# Designing a minibinder for a PD(D/E)XK endonuclease domain-containing protein

The target is a PD(D/E)XK endonuclease domain-containing protein from Tsarbombavirus BCP78, possibly a single domain of it.

Target sequence: MMTPIQKGNIGVGMAIGYYTSKGYNVSIPLNDNQDYDLIADINNELKKVQVKTSLATSDNGMYQVYLRTITSSTTGVKKIKNFQDSTVDYLFVATGSGTMYQIPKDVVTQKNQLSLTAKYDCYKVGFMSIS

Starting binder, 84 residues: SVEEEAERALKELREEADKKGKNAYVFEFILEGEPPRYSVMLQDKKDPDKIKVYVAVSEDASSAEESKRELVELLRELIEELER

Backbone model:
Amino acid sequence: MMTPIQKGNIGVGMAIGYYTSKGYNVSIPLNDNQDYDLIADINNELKKVQVKTSLATSDNGMYQVYLRTITSSTTGVKKIKNFQDSTVDYLFVATGSGTMYQIPKDVVTQKNQLSLTAKYDCYKVGFMSIS
Amino acid sequence: SVEEEAERALKELREEADKKGKNAYVFEFILEGEPPRYSVMLQDKKDPDKIKVYVAVSEDASSAEESKRELVELLRELIEELER
């Protein structure tokens, strides 16, 4: 039985596929403590992209994107990362319905989470399906 | 049909990838004004952050059938690589 989305870095895989399908070169940082997941070379401008997935809607029927995360290291130290502190150019979101968004960072004013309401429809960049 | 060829190739790729401890996915991208574009992702089952992404689209593909044919070719090449 095929599941629509697997655990791990599948969101980054989706974003790589999207940007590469547009003809943009993608670069991935070698270490894992950067505030972006990939760099896309869009028309000779290097853009830092943070990638999120939103697999299921909340009770109000809207996909939620969490902008504040807690990470742990193998040493047990917890680190809180806030999207608003990042230096990225774009927030790329892939939803459970397959809709993809590329949202400029300065449009995202929320601190903790973003509800993908109709306000963001103008940032939809396409549809993706998984087999 | 090319659709049936792709389905069979993906099934075979999954079987070969599973022998190597990997998941295999095909992503189809529907972008306005363009034919569908495809990529294939292999993901390590033990380390799901370990991924490789392969794009199945030449810049010259101008139709859905051409894009799907390129996907079939990529799937078959990956099967051959995994069998080594």

The binder's first strand, from Val26 to Ile30, pairs through backbone hydrogen bonds with target Phe127, Ser129 and Ser131. The face of its sheet covers a target helix, with binder Phe27 and Phe29 fitting between that helix and the paired target strand. Binder loops reach target Asn9 and Lys22, toward opposite ends of the helix.

All structures and binding effects here are computed predictions, not measurements. Each round makes replacements in the reference, the best binder so far, and they carry forward only if the variant ranks higher. Residues belong to the binder unless marked as the target's.

Round 1. Problem: What does F27M+F29N+Q43Y+D49E do to the starting design? Solution: It is predicted to weaken binding greatly. Phe27 and Phe29 normally cover a largely hydrophobic surface that includes target Met14, Tyr18, Met100 and Met128. The variant has no reliable modelled placement, but removing both rings, one for a polar amide, is a plausible cause.

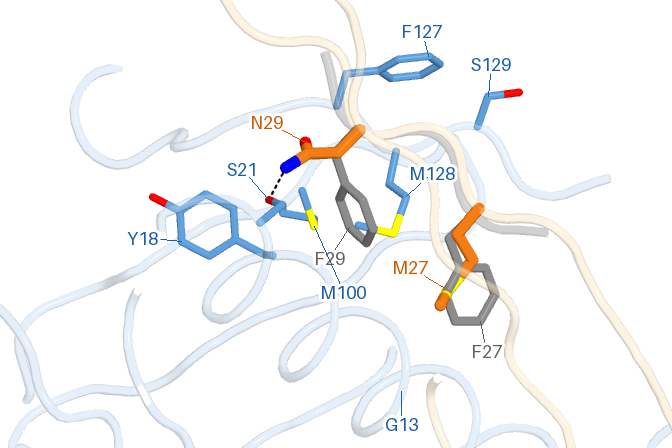
F29N+F27M near target Gly13, Tyr18, Met100 and Met128, with old side chains gray, new ones orange and target residues blue. Only one of the repeated predictions is pictured each time, with dashes for its possible hydrogen bonds; the description keeps to bonds found in a majority of the models.

Round 2. Problem: How does K22I+E28K+M41Q+D49K compare with the reference? Solution: It ranks lower. Lys28 keeps the backbone bond to target Ser129 but loses glutamate's additional hydrogen bond. Lys49 gains a salt bridge to target Asp32 while its loop loses hydrogen bonds to target Asn9. On the second strand, polar Gln41 only grazes target Ile10, where methionine packs, which may account for the decline.

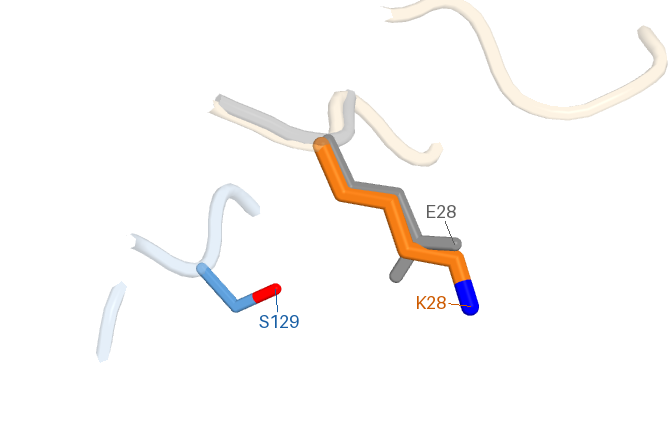
E28K beside target Ser129.

Round 3. Problem: What follows from E34Y+S39H+D49Y? Solution: The variant is predicted to bind far worse. His39 adds hydrogen bonds to target Thr20 and Ser21, and Tyr49 lies against target Gly8 and Asn9. However, Glu34's salt bridge to target Lys22 disappears, as does Val55's contact with target Thr20. Histidine may crowd the space between sheet and helix despite its new bonds.

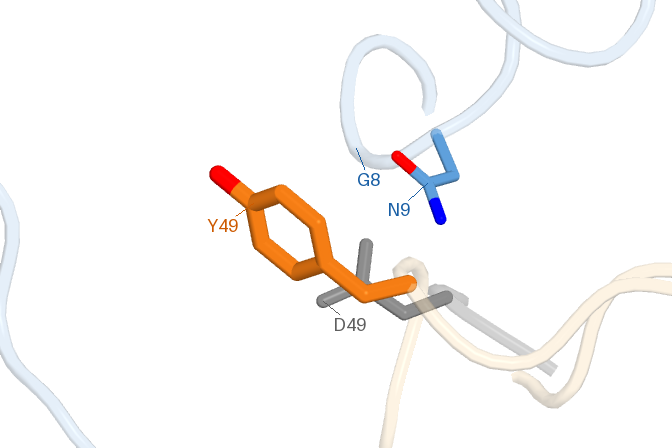
D49Y beside target Gly8 and Asn9.

Round 4. Problem: Where does L31F+S39A+D49K+I51F rank? Solution: It ranks higher and becomes the reference. On the third strand, Phe51 reaches beyond target Asn9 to target Val12 and Ile16, probably burying more hydrophobic surface. Lys49 trades contact with target Asn9 for a salt bridge to target Asp32. Phe31 keeps leucine's partners, target Tyr18 and Lys22, and Ala39, like serine, only brushes target Gly17. No single replacement can be credited.

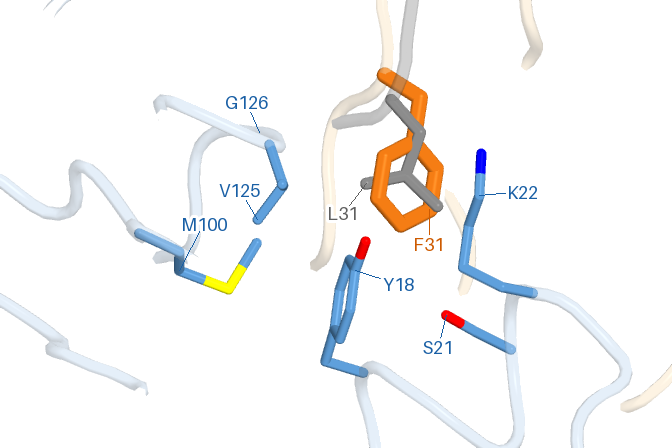
L31F among target Tyr18, Lys22 and Gly126.

Round 5. Problem: How does M41T+Q43Y+F51W affect the complex? Solution: It is predicted to destabilize the complex greatly. Short Thr41 loses methionine's packing against target Ile10 and Gly13. Tyr43 gains contacts with target Asn9 and Ile10, while Trp51 exchanges target Asn9 for target Ile28. The larger rings may fit poorly, or may fail to make up for the lost methionine.

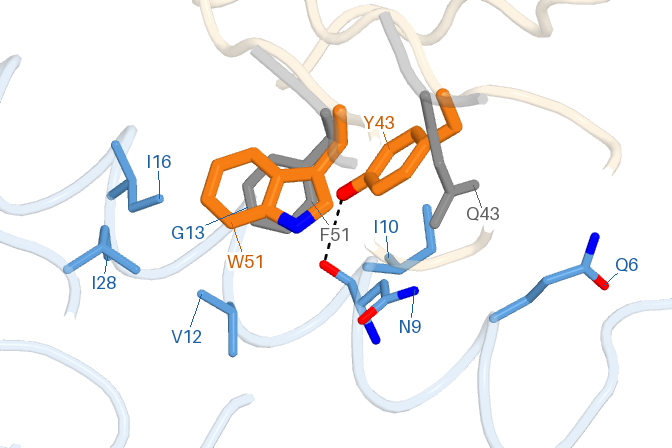
F51W+Q43Y near target Asn9, Ile10, Val12, Ile16 and Ile28.

Round 6. Problem: What is the effect of E28K+I30E+E73K? Solution: The variant is predicted to bind better, and all three replacements enter the reference. Lys28 and Glu30 preserve the backbone bonds to target Ser129 and Phe127, and Glu30 still rests against the latter. Glu28's extra hydrogen bond is lost, and position 73, on the second helix, has no lasting target contact before or after. The contacts do not explain the gain.

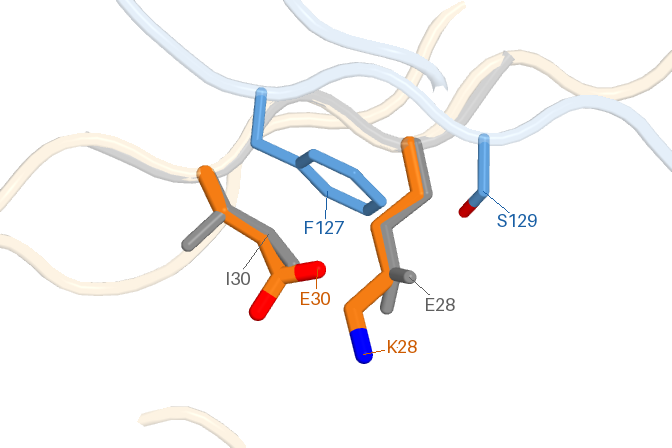
E28K+I30E alongside target Phe127 and Ser129.

Round 7. Problem: How does R14Y+F31V+V55I fare? Solution: It ranks far lower, and its position on the target is uncertain. In the reference, Arg14 hydrogen-bonds to the backbone of target Ser131, Phe31 covers target Tyr18, Lys22 and Gly126, and Val55 meets target Thr20 and Ser21. Valine may be too short at position 31, though the other replacements could contribute.

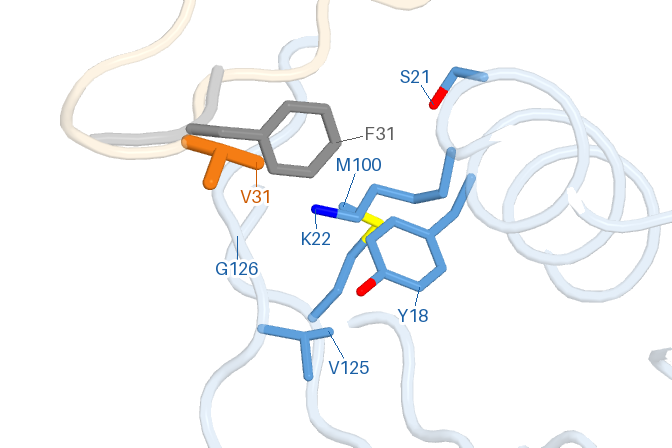
F31V near target Tyr18, Lys22 and Gly126.

Round 8. Problem: What does F27M+E30S+E34D+Q43R do? Solution: It is predicted to weaken binding. Met27 retains most of the ring's partners but loses target Ile10, and the shorter Asp34 no longer pairs with target Lys22. Ser30 preserves the contacts with target Phe127. Arg43 adds hydrogen bonds to the backbone of target Ile5 and Gln6, but Pro48 loses its packing there, so arginine may merely displace a useful contact.

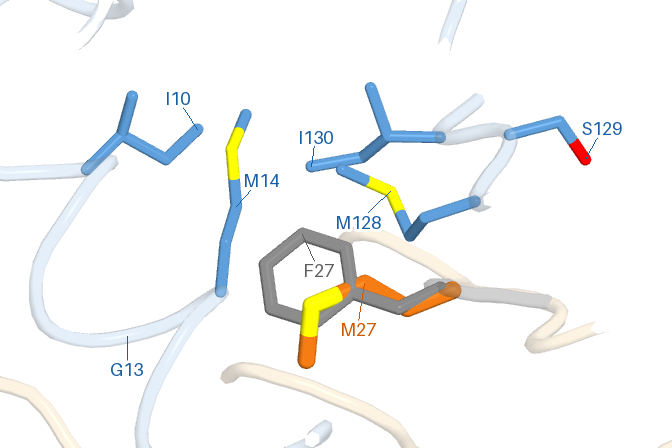
F27M among target Ile10, Gly13, Met14, Met128 and Ile130.

Round 9. Problem: Where does K28E+F31L+K49D+L75Y stand against the reference? Solution: It ranks lower. Leu31 loses the ring's contact with target Gly126, and Asp49 swaps the salt bridge to target Asp32 for a hydrogen bond to target Asn9. Glu28 keeps the strand pairing, and Tyr75 makes no stable target contact. The losses suggest value in a ring at 31 and a positive charge at 49.

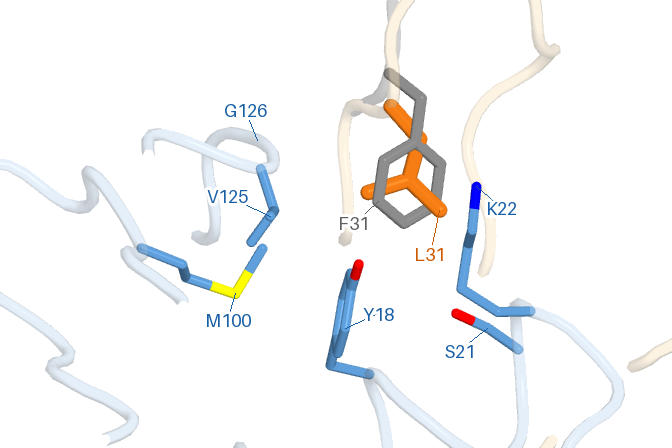
F31L near target Tyr18, Lys22 and Gly126.

Round 10. Problem: What happens with Y25L+E30W+R37L? Solution: The variant is predicted to bind far worse, and its contacts cannot be assigned reliably. Tyr25 normally lies against target Ile10 and Ile130, while Arg37 hydrogen-bonds to the backbone of target Ser21. A leucine side chain can reproduce neither the broad ring nor that bond, and tryptophan might fit awkwardly beside target Phe127.

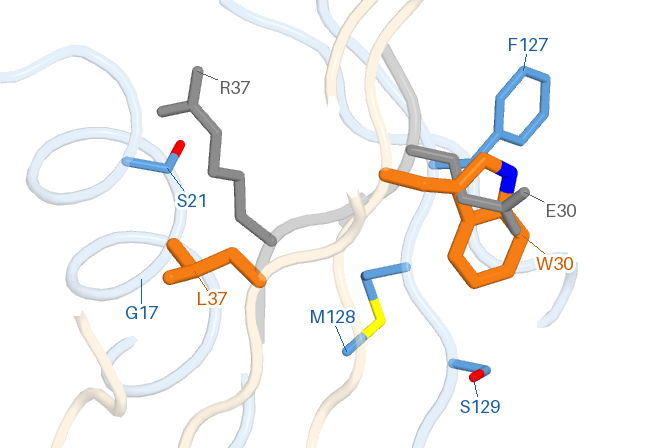
E30W+R37L near target Gly17, Ser21 and Phe127.

Round 11. Problem: How does the complex respond to F29A+R37Q+Q43K? Solution: These replacements are predicted to destabilize it severely, and no dependable binding arrangement emerges. Alanine removes the ring that spans target Gly17, Tyr18, Met100 and Met128, probably leaving a cavity. Gln37 may also fall short of arginine's partner, target Ser21.

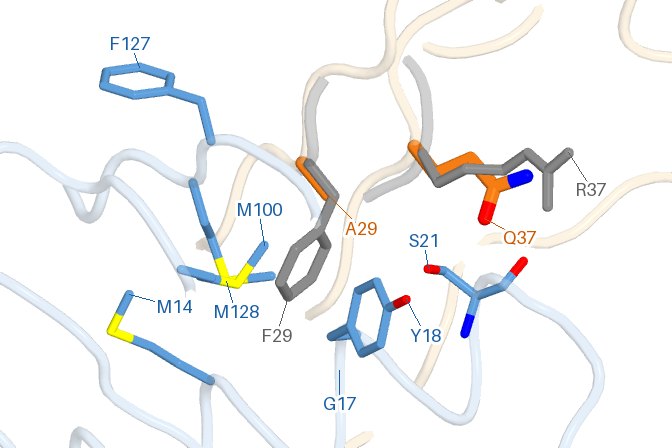
F29A+R37Q among target Gly17, Tyr18, Ser21, Met100 and Met128.

Round 12. Problem: Where does R14L+Y25D+A39F+V53A rank? Solution: It ranks far lower, with no trustworthy model of the complex. Leu14 cannot supply arginine's hydrogen bond, Asp25 puts charge where tyrosine meets two target isoleucines, and Ala53 shortens a side chain that covers target Gly13 and Ile16. Phe39 may also be too bulky opposite target Gly17. Any of these could matter.

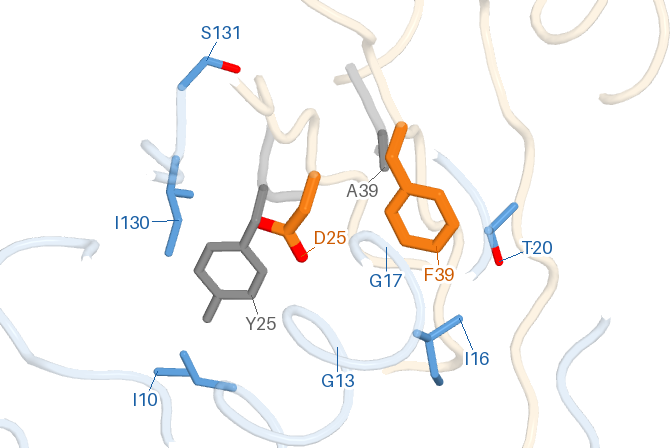
Y25D+A39F near target Ile10, Gly17, Thr20 and Ile130.

Round 13. Problem: What is the result of R14M+F31S+V53P? Solution: It is predicted to weaken binding sharply. Met14 loses the hydrogen bond to target Ser131, small Ser31 gives up target Tyr18 and Lys22, and Glu34's salt bridge also goes. Pro53 still touches target Ile16, but proline lacks a backbone amide hydrogen and may distort the third strand.

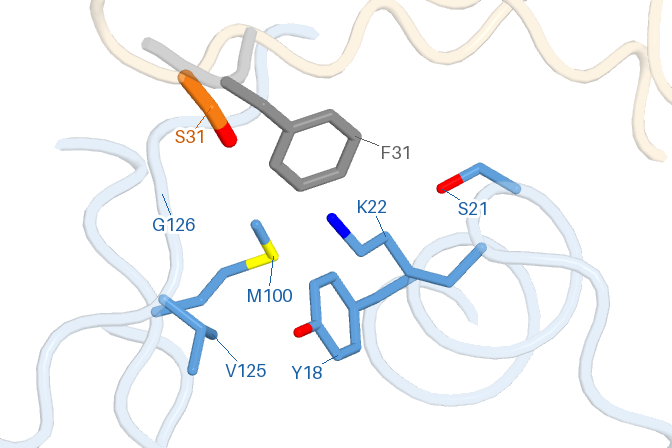
F31S near target Tyr18, Lys22, Val125 and Gly126.

Round 14. Problem: How does A24E+F27T+A39V+Q43M compare? Solution: The variant is predicted to bind far worse and cannot be placed with confidence. Of the four original residues, only Phe27 packs substantially, against target Ile10, Gly13, Met14, Met128 and Ile130. Small, polar threonine probably cannot fill that space, though its effect is not isolated.

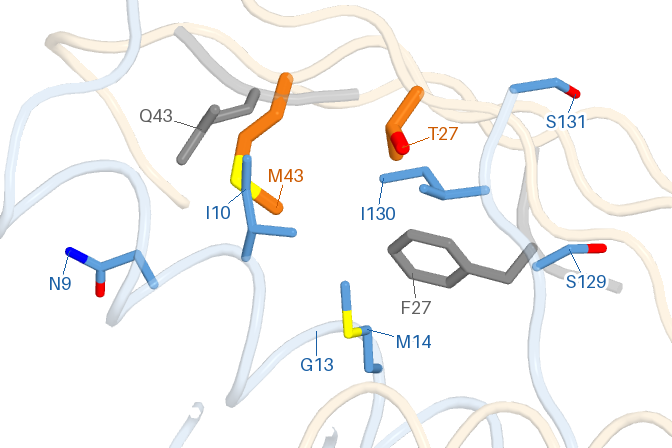
F27T+Q43M, laid onto the reference's pose, near target Asn9, Ile10, Met14 and Ile130.

Round 15. Problem: What does F31Y+V57K+S67R+I79K do to the complex? Solution: It is predicted to stabilize the complex, and this variant becomes the reference. Tyr31 keeps the ring's packing against target Tyr18, Lys22 and Gly126 and adds a hydrogen bond to target Ser21, although Glu34's salt bridge is lost. The hydroxyl is a plausible contributor, but the three new charges could act without steady target contacts.

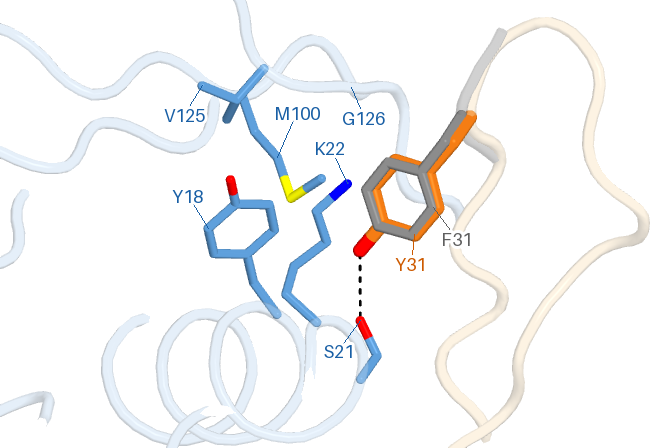
F31Y among target Tyr18, Ser21, Lys22 and Gly126.

Round 16. Problem: How does N23L+F29Q+Q43E fare? Solution: It ranks far lower, and its binding geometry is unresolved. Asn23 and Gln43 only skim the target in the reference, so the likeliest cause is exchanging Phe29 for a polar amide beside target Tyr18, Met100 and Met128.

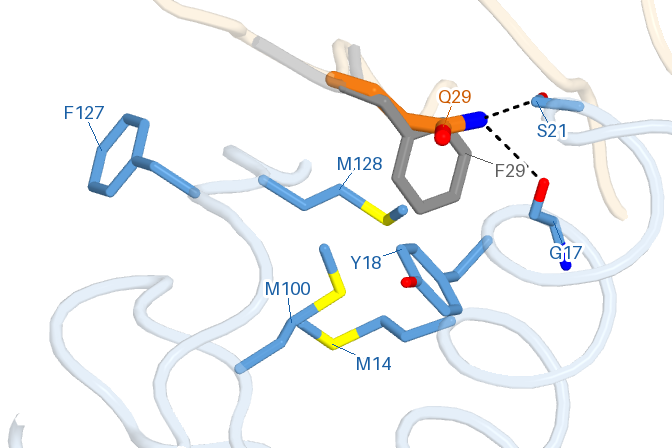
F29Q near target Gly17, Tyr18, Met100 and Met128.

Round 17. Problem: What follows from K11R+Y25K+Y31F+R37A? Solution: The variant is predicted to bind worse. Phe31 and Ala37 each give up a hydrogen bond to target Ser21, while Lys25 retains tyrosine's packing partners and Arg11 has no lasting target contact. Lys57 now bonds to the backbone of target Ser21 and Glu34 regains its salt bridge, but these apparently do not compensate.

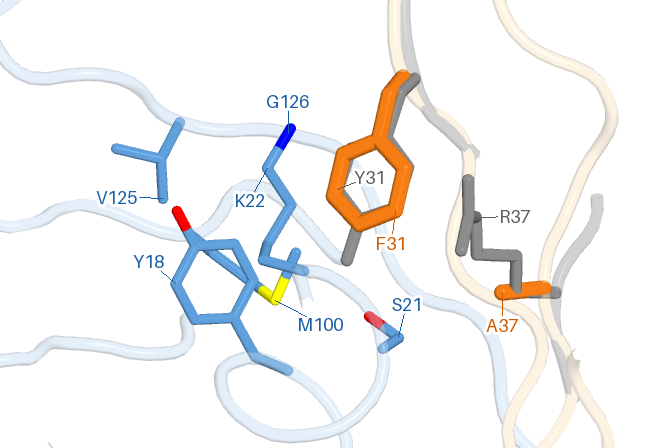
Y31F+R37A near target Tyr18, Ser21 and Lys22.

Round 18. Problem: What is the effect of F29Y+Q43F+K49R+V53R? Solution: It is predicted to weaken binding greatly. Tyr29 loses contact with target Tyr18 and Met100, suggesting that the pocket accommodates a hydroxyl poorly. Arg49 touches target Asp32 without lysine's salt bridge. Phe43 gains packing and Arg53 bonds to target Thr20, but their bulk may shift the sheet, since Arg37 leaves target Ser21 and Met41 leaves target Ile10.

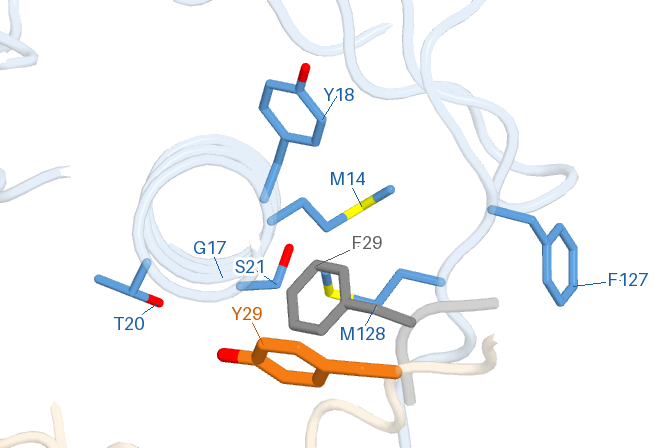
F29Y near target Gly17, Tyr18 and Met128.

The best design is the reference from round 15, which combines the replacements of rounds 4, 6 and 15. It ranks far higher than the start, and its interface is predicted with confidence.

Final binder: SVEEEAERALKELREEADKKGKNAYVFKFEYEGEPPRYAVMLQDKKDPKKFKVYVAKSEDASSAEERKRELVKLLRELKEELER

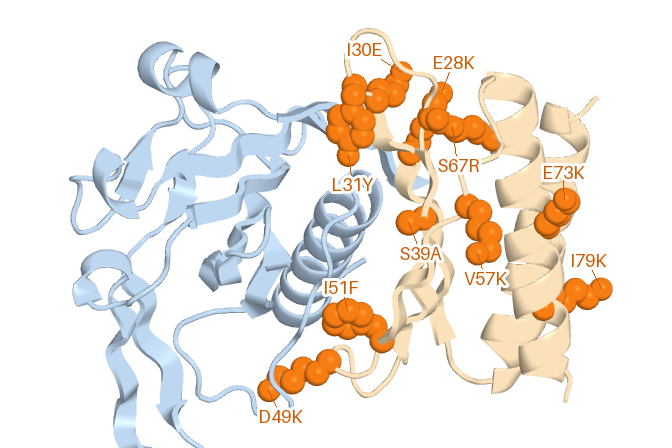
The final complex, with the target pale blue, the binder pale orange and side chains that differ from the start as orange spheres.

The predictions favor a binder that pairs a strand with target Phe127 to Ser131 and lays a hydrophobic sheet face over the target helix. Because replacements come in groups, individual preferences are inferences. Phe27 and Phe29 appear to carry the core, as every variant altering either ranks lower. Positions 28 and 30 pair through the backbone and accept charged side chains.

Around that core, the predictions favor tyrosine at 31 for packing and a hydrogen bond, phenylalanine at 51 against target Val12 and Ile16, and lysine at 49 opposite target Asp32. They also favor keeping Tyr25, Met41, Val53 and Val55 for packing, and Arg14 and Arg37 for bonds to the target backbone. They disfavor small or polar residues at 27, 29 and 41, loss of the ring at 31, bulk at 39 and proline in the third strand. New contacts at the rim, such as those from position 43, do not appear to repay lost packing in the middle.